# Substitutions in a minibinder against a DMP19 protein

The target is a DNA mimic protein DMP19 C-terminal domain-containing protein from Pseudomonadota.

Target sequence: MKGAGWTLDALSDEDQQLVALWRMEADINNGGFMQFQCNWGDPTCQLALRALQAMGAMQTHAILAGMRGLLDRLEDDPAIEELADLYDALSEDEQQALEAFEDAYFERPEDLARLGLLHFGAERL

Starting binder: MTLEEKIERAERILDVIIEGVKEAVERQKKKGFRFPEGFLDNIISYLLNNMLLRILYAMVYLD

In silico complex, binder last:
Amino acid sequence: MKGAGWTLDALSDEDQQLVALWRMEADINNGGFMQFQCNWGDPTCQLALRALQAMGAMQTHAILAGMRGLLDRLEDDPAIEELADLYDALSEDEQQALEAFEDAYFERPEDLARLGLLHFGAERL
Amino acid sequence: MTLEEKIERAERILDVIIEGVKEAVERQKKKGFRFPEGFLDNIISYLLNNMLLRILYAMVYLD
């Protein structure tokens, strides 16, 4: 059993970005942007944004940033504790925008695996 | 970095991911969410085929 005590904060910023990219991909594919945000919060979203920019995935970056911008109005709302609360707090227009961002994300505008391999897989000495 | 050091770095990243998934699953179970049979196995399979594993492999074995 490997070091079960490791936390995200114990990793380098680059390694934190890799974790955030994985969380983004896994959760968006399983339950959309709201699952991603509810499970991991804004710190992971900001790390994913930095990672996408760093690896040159600028279309995906713009999509994630657009989604995050829909949440600006809801920042620090203590009533939002789960996925249904977050979605229901969005206006009808905001829900439509969220769905459009999800559609754009699933069109796969960039090959994230390739870009990630080129950026993070190249040994950084 | 030595090969051993690169492997240890990759292992730390994977450990954080796996522990995070376990924590997320437990949070949803406490809310009464029930997961389909084989859900955890599917997540593990996804990790093995995920973009991240290809990157970690390159970090360990490709300079």

The site is mostly helical and mixes hydrophobic with polar surface. Initially, Ile17, Val21, Leu47 and Leu52 of the three-helix binder gather around the target's Trp22. Binder Val16 rests against target Trp6, Leu11 and Val19, while binder Arg9 forms salt bridges with target Glu14 and Asp15.

All structures and outcomes here are computed predictions of the interface, not laboratory measurements. Each step alters the best binder so far, called the parent, and its substitutions carry forward only if the variant comes out ahead.

## What does phenylalanine 39 to tyrosine do?

It is expected to enhance affinity, and it carries forward. Phe39, on the binder's second helix, has no stable partner, whereas tyrosine lies against target Gln35 and hydrogen-bonds to target Asn39. The added hydroxyl probably suits this amide-rich patch. Binder Tyr46 also gains contact with target Asn29.

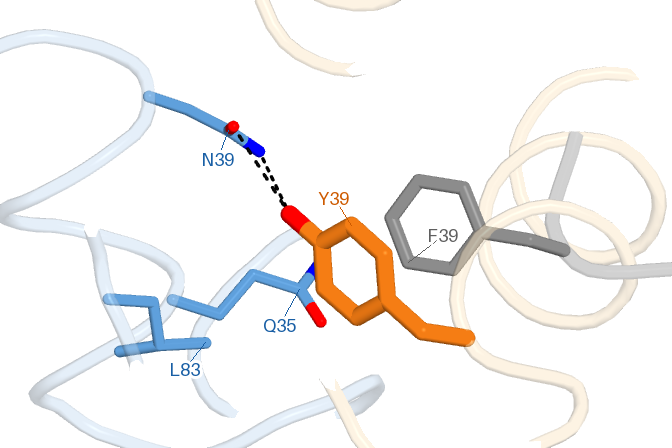
Phenylalanine 39 to tyrosine, with the old side chain gray, the new one orange, and target Gln35, Asn39 and Leu83 blue. Here and below, any dashes link polar atoms that lie close in one sampled model; the text follows the consensus of the predictions, so the two can differ.

## How do glycine 20 to alanine and arginine 34 to tyrosine fare?

The pair comes out far behind in the prediction, with no reliable placement on the target. In the parent, Gly20 grazes target Arg23 and Trp40, and loop residue Arg34 has no lasting contact. There may be no room for a methyl group at position 20, but either substitution could be responsible.

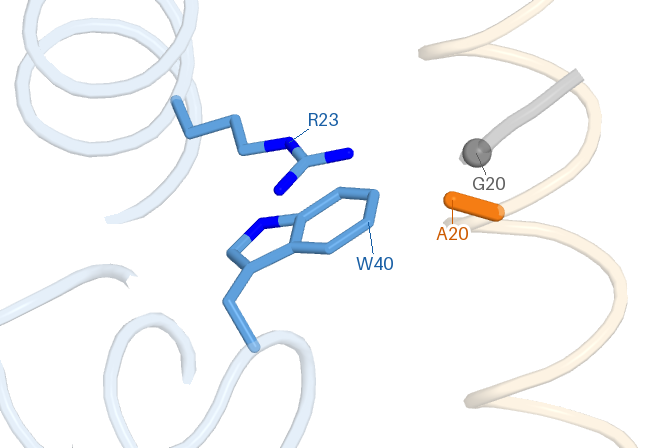
Glycine 20 to alanine, overlaid on the parent's pose beside target Arg23 and Trp40.

## What about methionine 51 to isoleucine?

This variant is inferior by the score, and its pose is uncertain. Met51, on the third helix, meets target Leu112 and Ala113 in the starting design but has no consistent partner in this parent, so the contacts do not explain the loss.

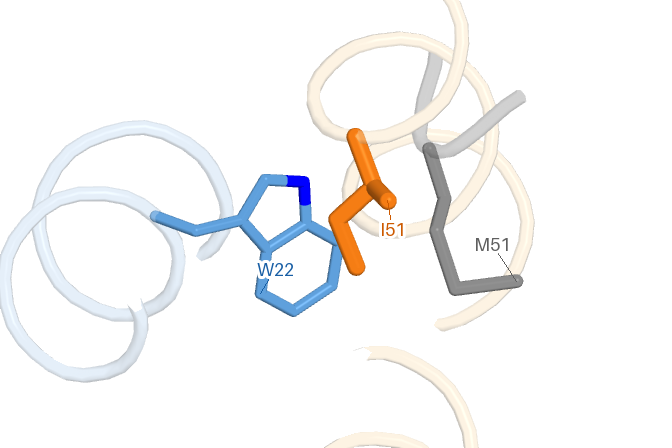
Methionine 51 to isoleucine, overlaid on the parent's pose near target Trp22.

## Does glutamate 19 to asparagine matter?

Predicted affinity is essentially unchanged. This first-helix position goes from brushing target Ala4 to brushing target Gly5 and Trp6, which suggests a peripheral role.

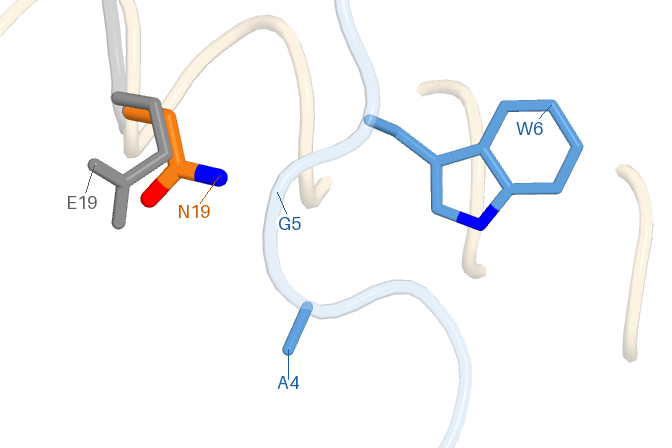
Glutamate 19 to asparagine near target Ala4, Gly5 and Trp6.

## What comes of arginine 12 to lysine, alanine 24 to glutamate and glutamine 28 to asparagine?

Together, these first-helix substitutions are expected to reduce affinity. Lys12 gives up arginine's packing against target Trp6, and Asn28 stays marginal. Glu24 hydrogen-bonds to target Asn39, but loses alanine's contact with target Trp40 and brings a negative charge near target Asp27. Repulsion and lost packing are both plausible causes.

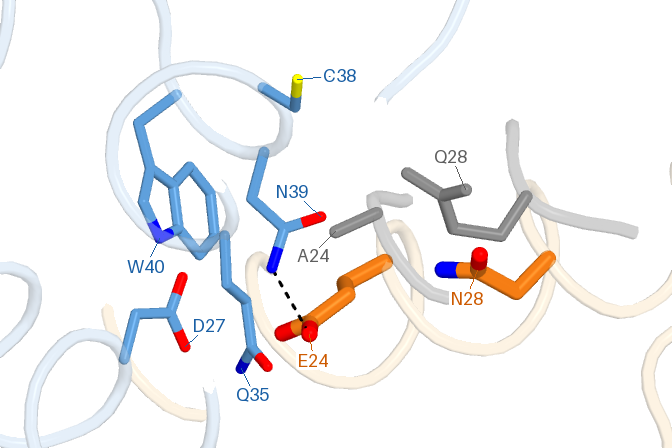
Alanine 24 to glutamate and glutamine 28 to asparagine, with target Asp27, Asn39 and Trp40.

## How does isoleucine 13 to phenylalanine turn out?

By the score it is far inferior, and the binder cannot be placed with confidence. Ile13, on the first helix, sits against target Asp15 in the parent. A rigid aromatic ring may be too bulky for that space.

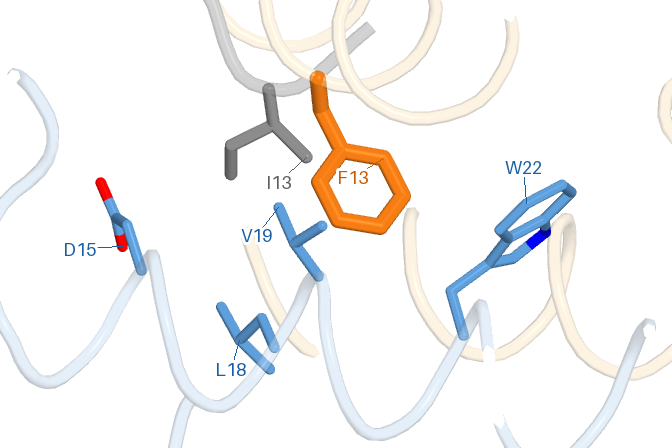
Isoleucine 13 to phenylalanine, overlaid on the parent's pose near target Asp15, Leu18, Val19 and Trp22.

## What happens with valine 21 to glutamine?

The prediction puts it level with the parent. Glutamine preserves this first-helix contact with target Trp22 and adds a hydrogen bond to target Asp27, while binder Tyr46 loses touch with target Ala26. The new bond may only repay the cost of taking an amide out of water.

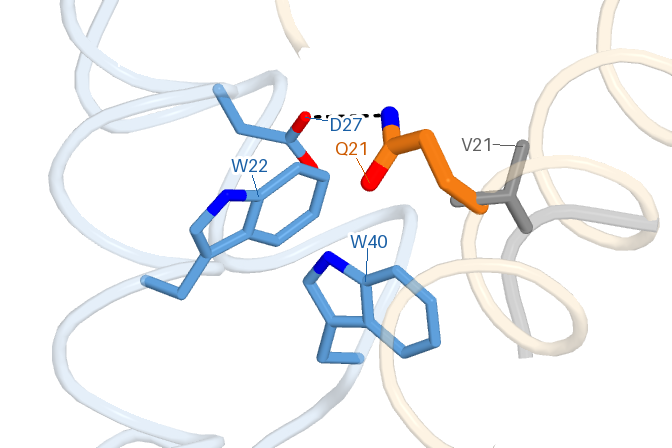
Valine 21 to glutamine among target Trp22, Asp27 and Trp40.

## Does aspartate 15 to arginine make a difference?

Expected affinity stays about the same. Either side chain leans from the first helix onto target Trp6, so the sign of the charge seems unimportant here.

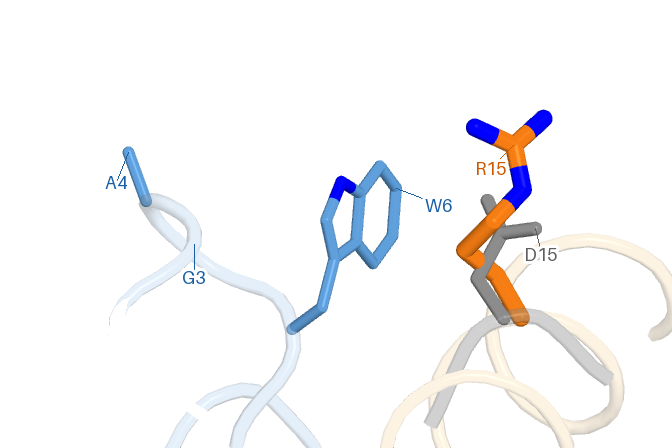
Aspartate 15 to arginine beside target Gly3, Ala4 and Trp6.

## What about valine 16 to isoleucine, glutamine 28 to serine and arginine 34 to asparagine?

This set comes out behind in the prediction, and the binder shifts. Ile16 loses valine's contacts with target Thr7 and Leu8, and binder Val21 leaves target Trp22. Ser28 gains a hydrogen bond to target Asn39, while Asn34 only skims target Asn30. The larger residue at 16 might displace the helix, though this step does not isolate it.

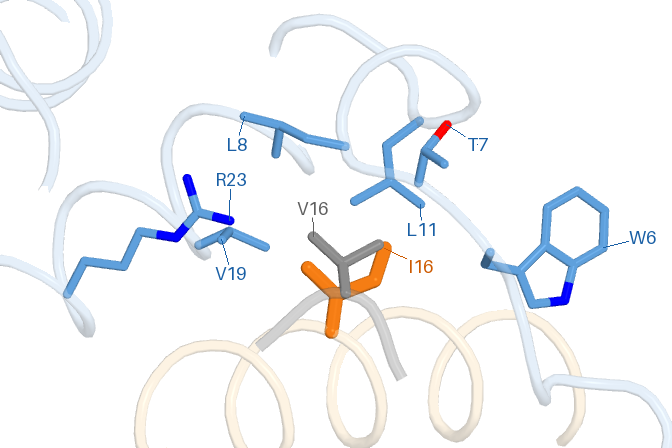
Valine 16 to isoleucine with target Trp6, Thr7, Leu8, Leu11 and Val19.

## What do glutamate 19 to asparagine and aspartate 63 to asparagine do?

The pair is superior by the score and becomes the parent. At the binder's C-terminus, Asp63 has a salt bridge with target Arg124. Asn63 instead hydrogen-bonds to the backbone of target Gly121 and Glu123 and rests against target Ala122.

Asn19 has no stable contact and makes little difference alone, so position 63 is the likelier source of the gain. Unlike a carboxylate, an amide can donate hydrogen bonds to backbone carbonyls.

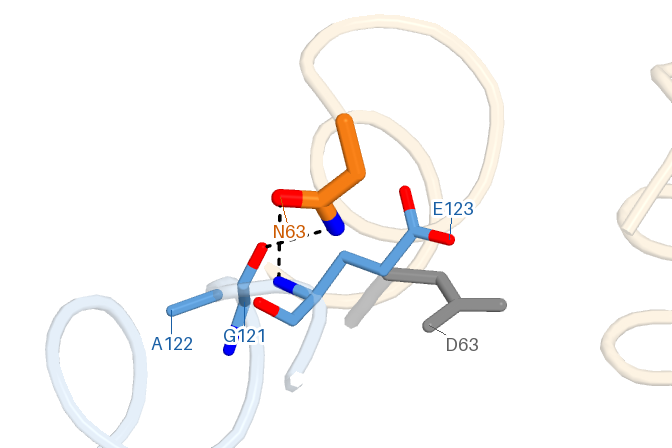
Aspartate 63 to asparagine beside target Gly121, Ala122 and Glu123.

## How do phenylalanine 33 to serine and isoleucine 55 to valine fare?

They roughly tie with the parent in the prediction. Loop position 33 has no firm contact either way. On the third helix, Val55 keeps target Leu18 and Phe120 but lets go of Gly116 and Leu117, suggesting that part of this patch is dispensable.

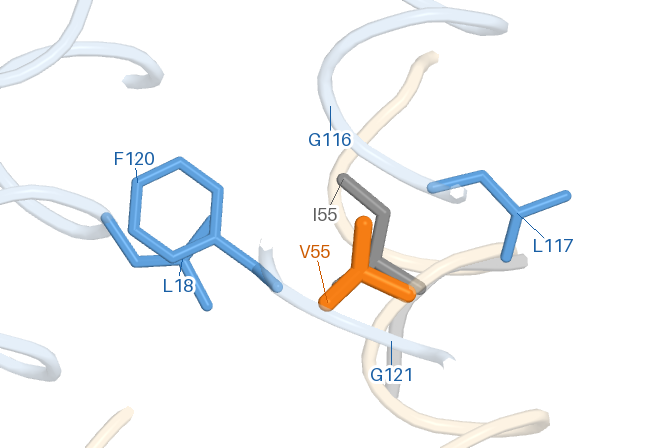
Isoleucine 55 to valine with target Leu18, Gly116, Leu117 and Phe120.

## What comes of alanine 24 to methionine?

Methionine comes out ahead in the prediction and is kept. The parent's Ala24 touches target Trp40, while Met24 covers target Asn39 as well. A long, flexible, uncharged side chain probably fits the tryptophan's surface more fully without repelling nearby target Asp27.

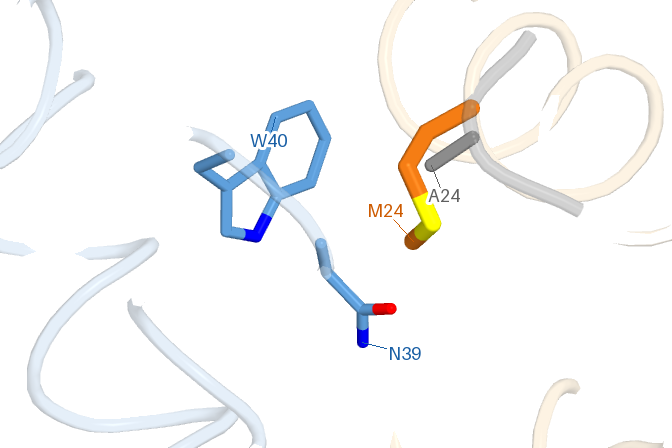
Alanine 24 to methionine beside target Asn39 and Trp40.

## Does asparagine 50 to serine matter?

By the score the two are comparable, so the parent stays. Both residues, in the loop between the second and third helices, make only glancing contact with target Trp22.

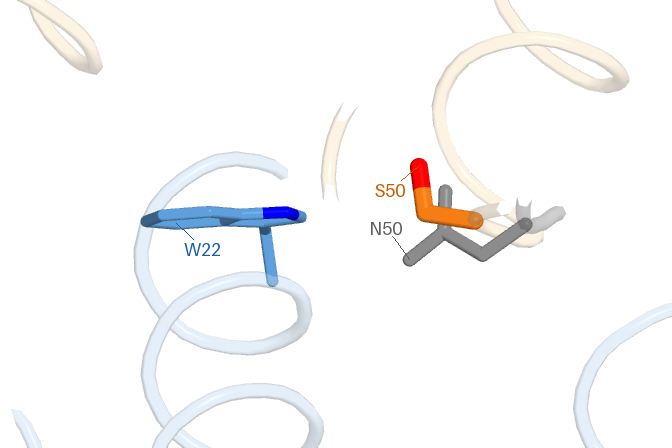
Asparagine 50 to serine near target Trp22.

## What happens with tyrosine 39 to glutamine and alanine 58 to tyrosine?

They are expected to reduce affinity sharply. In this parent, Tyr39 hydrogen-bonds to target Asp27 and lies against target Asn30; glutamine trades both for a bond to target Gln35. On the third helix, Tyr58 keeps alanine's contact with target Gly121 and adds target Leu117. Losing one ring, crowding in another, or both could explain the drop.

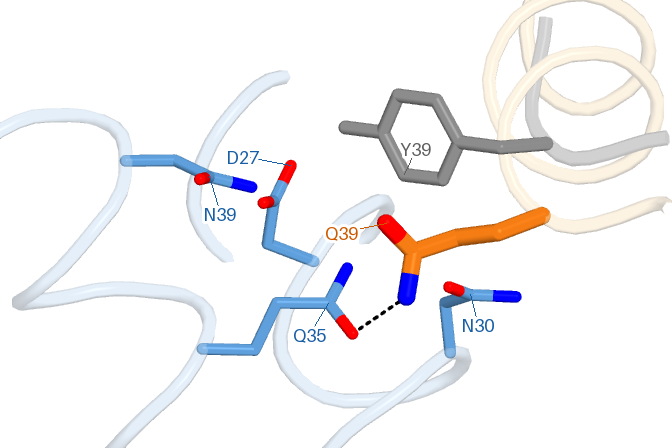
Tyrosine 39 to glutamine among target Asp27, Asn30, Gln35 and Asn39.

## How do glutamine 28 to lysine, isoleucine 44 to leucine and asparagine 50 to serine turn out?

The combination is expected to enhance affinity, and all three carry forward. Lys28 retains glutamine's hydrogen bond to target Asn39 and adds one to the backbone of target Cys38. Leu44, on the second helix, newly grazes target Trp22, and Ser50 remains marginal.

Since the serine alone changes little, lysine's longer reach is an appealing explanation, but Leu44 may contribute. Elsewhere, binder Arg9 regains its salt bridge with target Glu14, as it does with the serine alone.

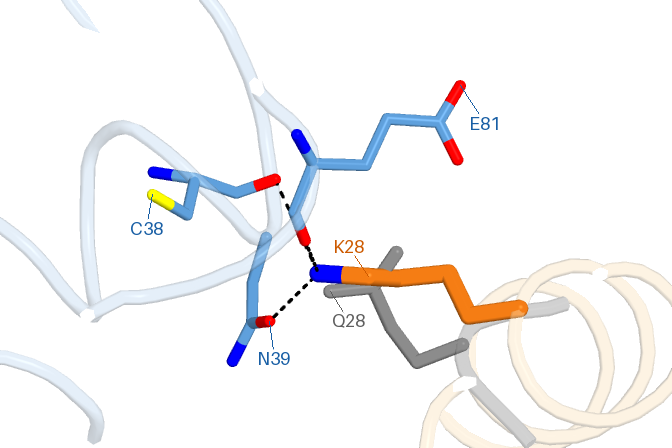
Glutamine 28 to lysine with target Cys38, Asn39 and Glu81.

## What about lysine 6 to histidine, isoleucine 17 to glutamate and asparagine 63 to tyrosine?

The prediction leaves this variant far behind. Glu17 forms a salt bridge with target Arg23, but puts a charge where isoleucine meets the target's hydrophobic Val19 and Trp22. Tyr63 loses asparagine's backbone hydrogen bonds, while His6 settles against target Arg124. Burying a carboxylate and losing the terminal bonds are both likely costs.

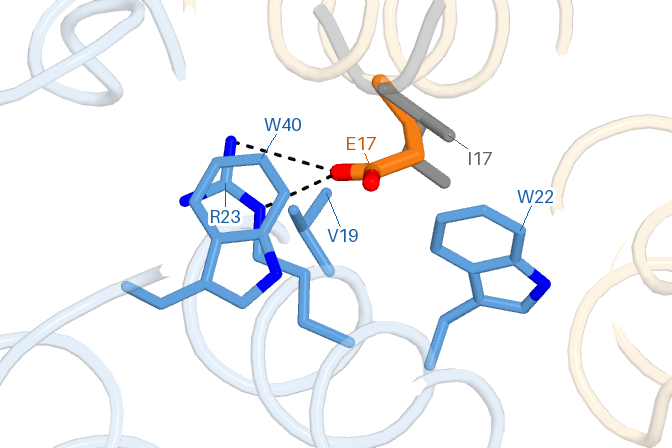
Isoleucine 17 to glutamate among target Val19, Trp22, Arg23 and Trp40.

## What do arginine 27 to glutamate and tyrosine 46 to glutamine do?

Predicted affinity holds about steady, and neither is kept. Glu27 gives up only a faint contact with target Asn39. On the second helix, Gln46 keeps target Ala26 but loses Asn29 and Asn30. Gains elsewhere, including a salt bridge from binder Lys6 to target Glu123, may compensate.

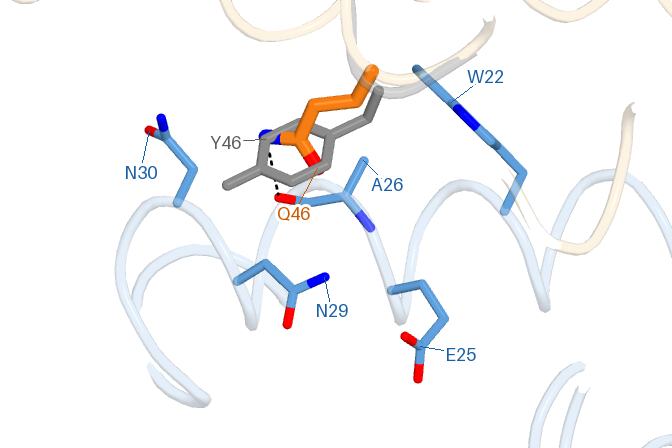
Tyrosine 46 to glutamine with target Ala26, Asn29 and Asn30.

## The resulting design and what the target wants

The best design carries Asn19, Met24, Lys28, Tyr39, Leu44, Ser50 and Asn63. It comes out far ahead of the start in the prediction, with a confidently modelled interface.

Final binder: MTLEEKIERAERILDVIINGVKEMVERKKKKGFRFPEGYLDNILSYLLNSMLLRILYAMVYLN

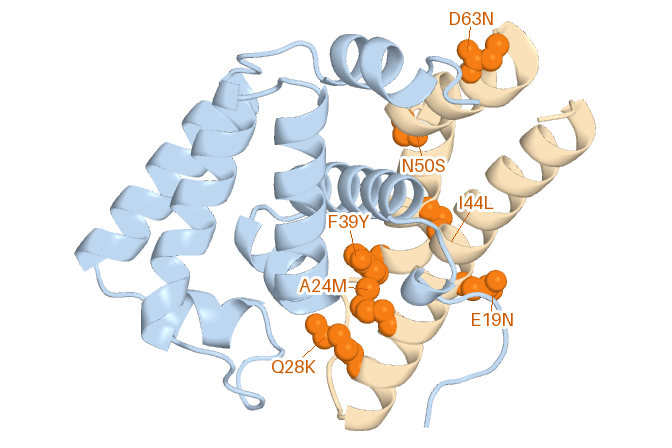
The final complex, with the target pale blue, the binder pale orange and the substituted side chains as orange spheres.

The predictions favor an aliphatic core. Binder Ile17, Val21, Leu47 and Leu52 surround target Trp22, and binder Leu52, Ile55 and Met59 cover target Leu18. Binder Ile13 and Val16 appear to suit their spaces at their present size, and methionine is preferred to isoleucine at 51.

Around that core, they favor tyrosine at binder position 39 for the polar patch, and methionine at 24 against target Trp40. Hydrogen bond donors that reach the target's backbone, Lys28 and Asn63, also look useful, although each arrives with other substitutions. Binder Arg9 complements the target's acidic Glu14 and Asp15.

The clearest thing to avoid is phenylalanine at binder position 13. Combined steps also caution against glutamate at 17 or 24, extra bulk at 16, 20 or 58, and replacing Tyr39 or Asn63. Binder positions 15, 19 and 50 appear more tolerant.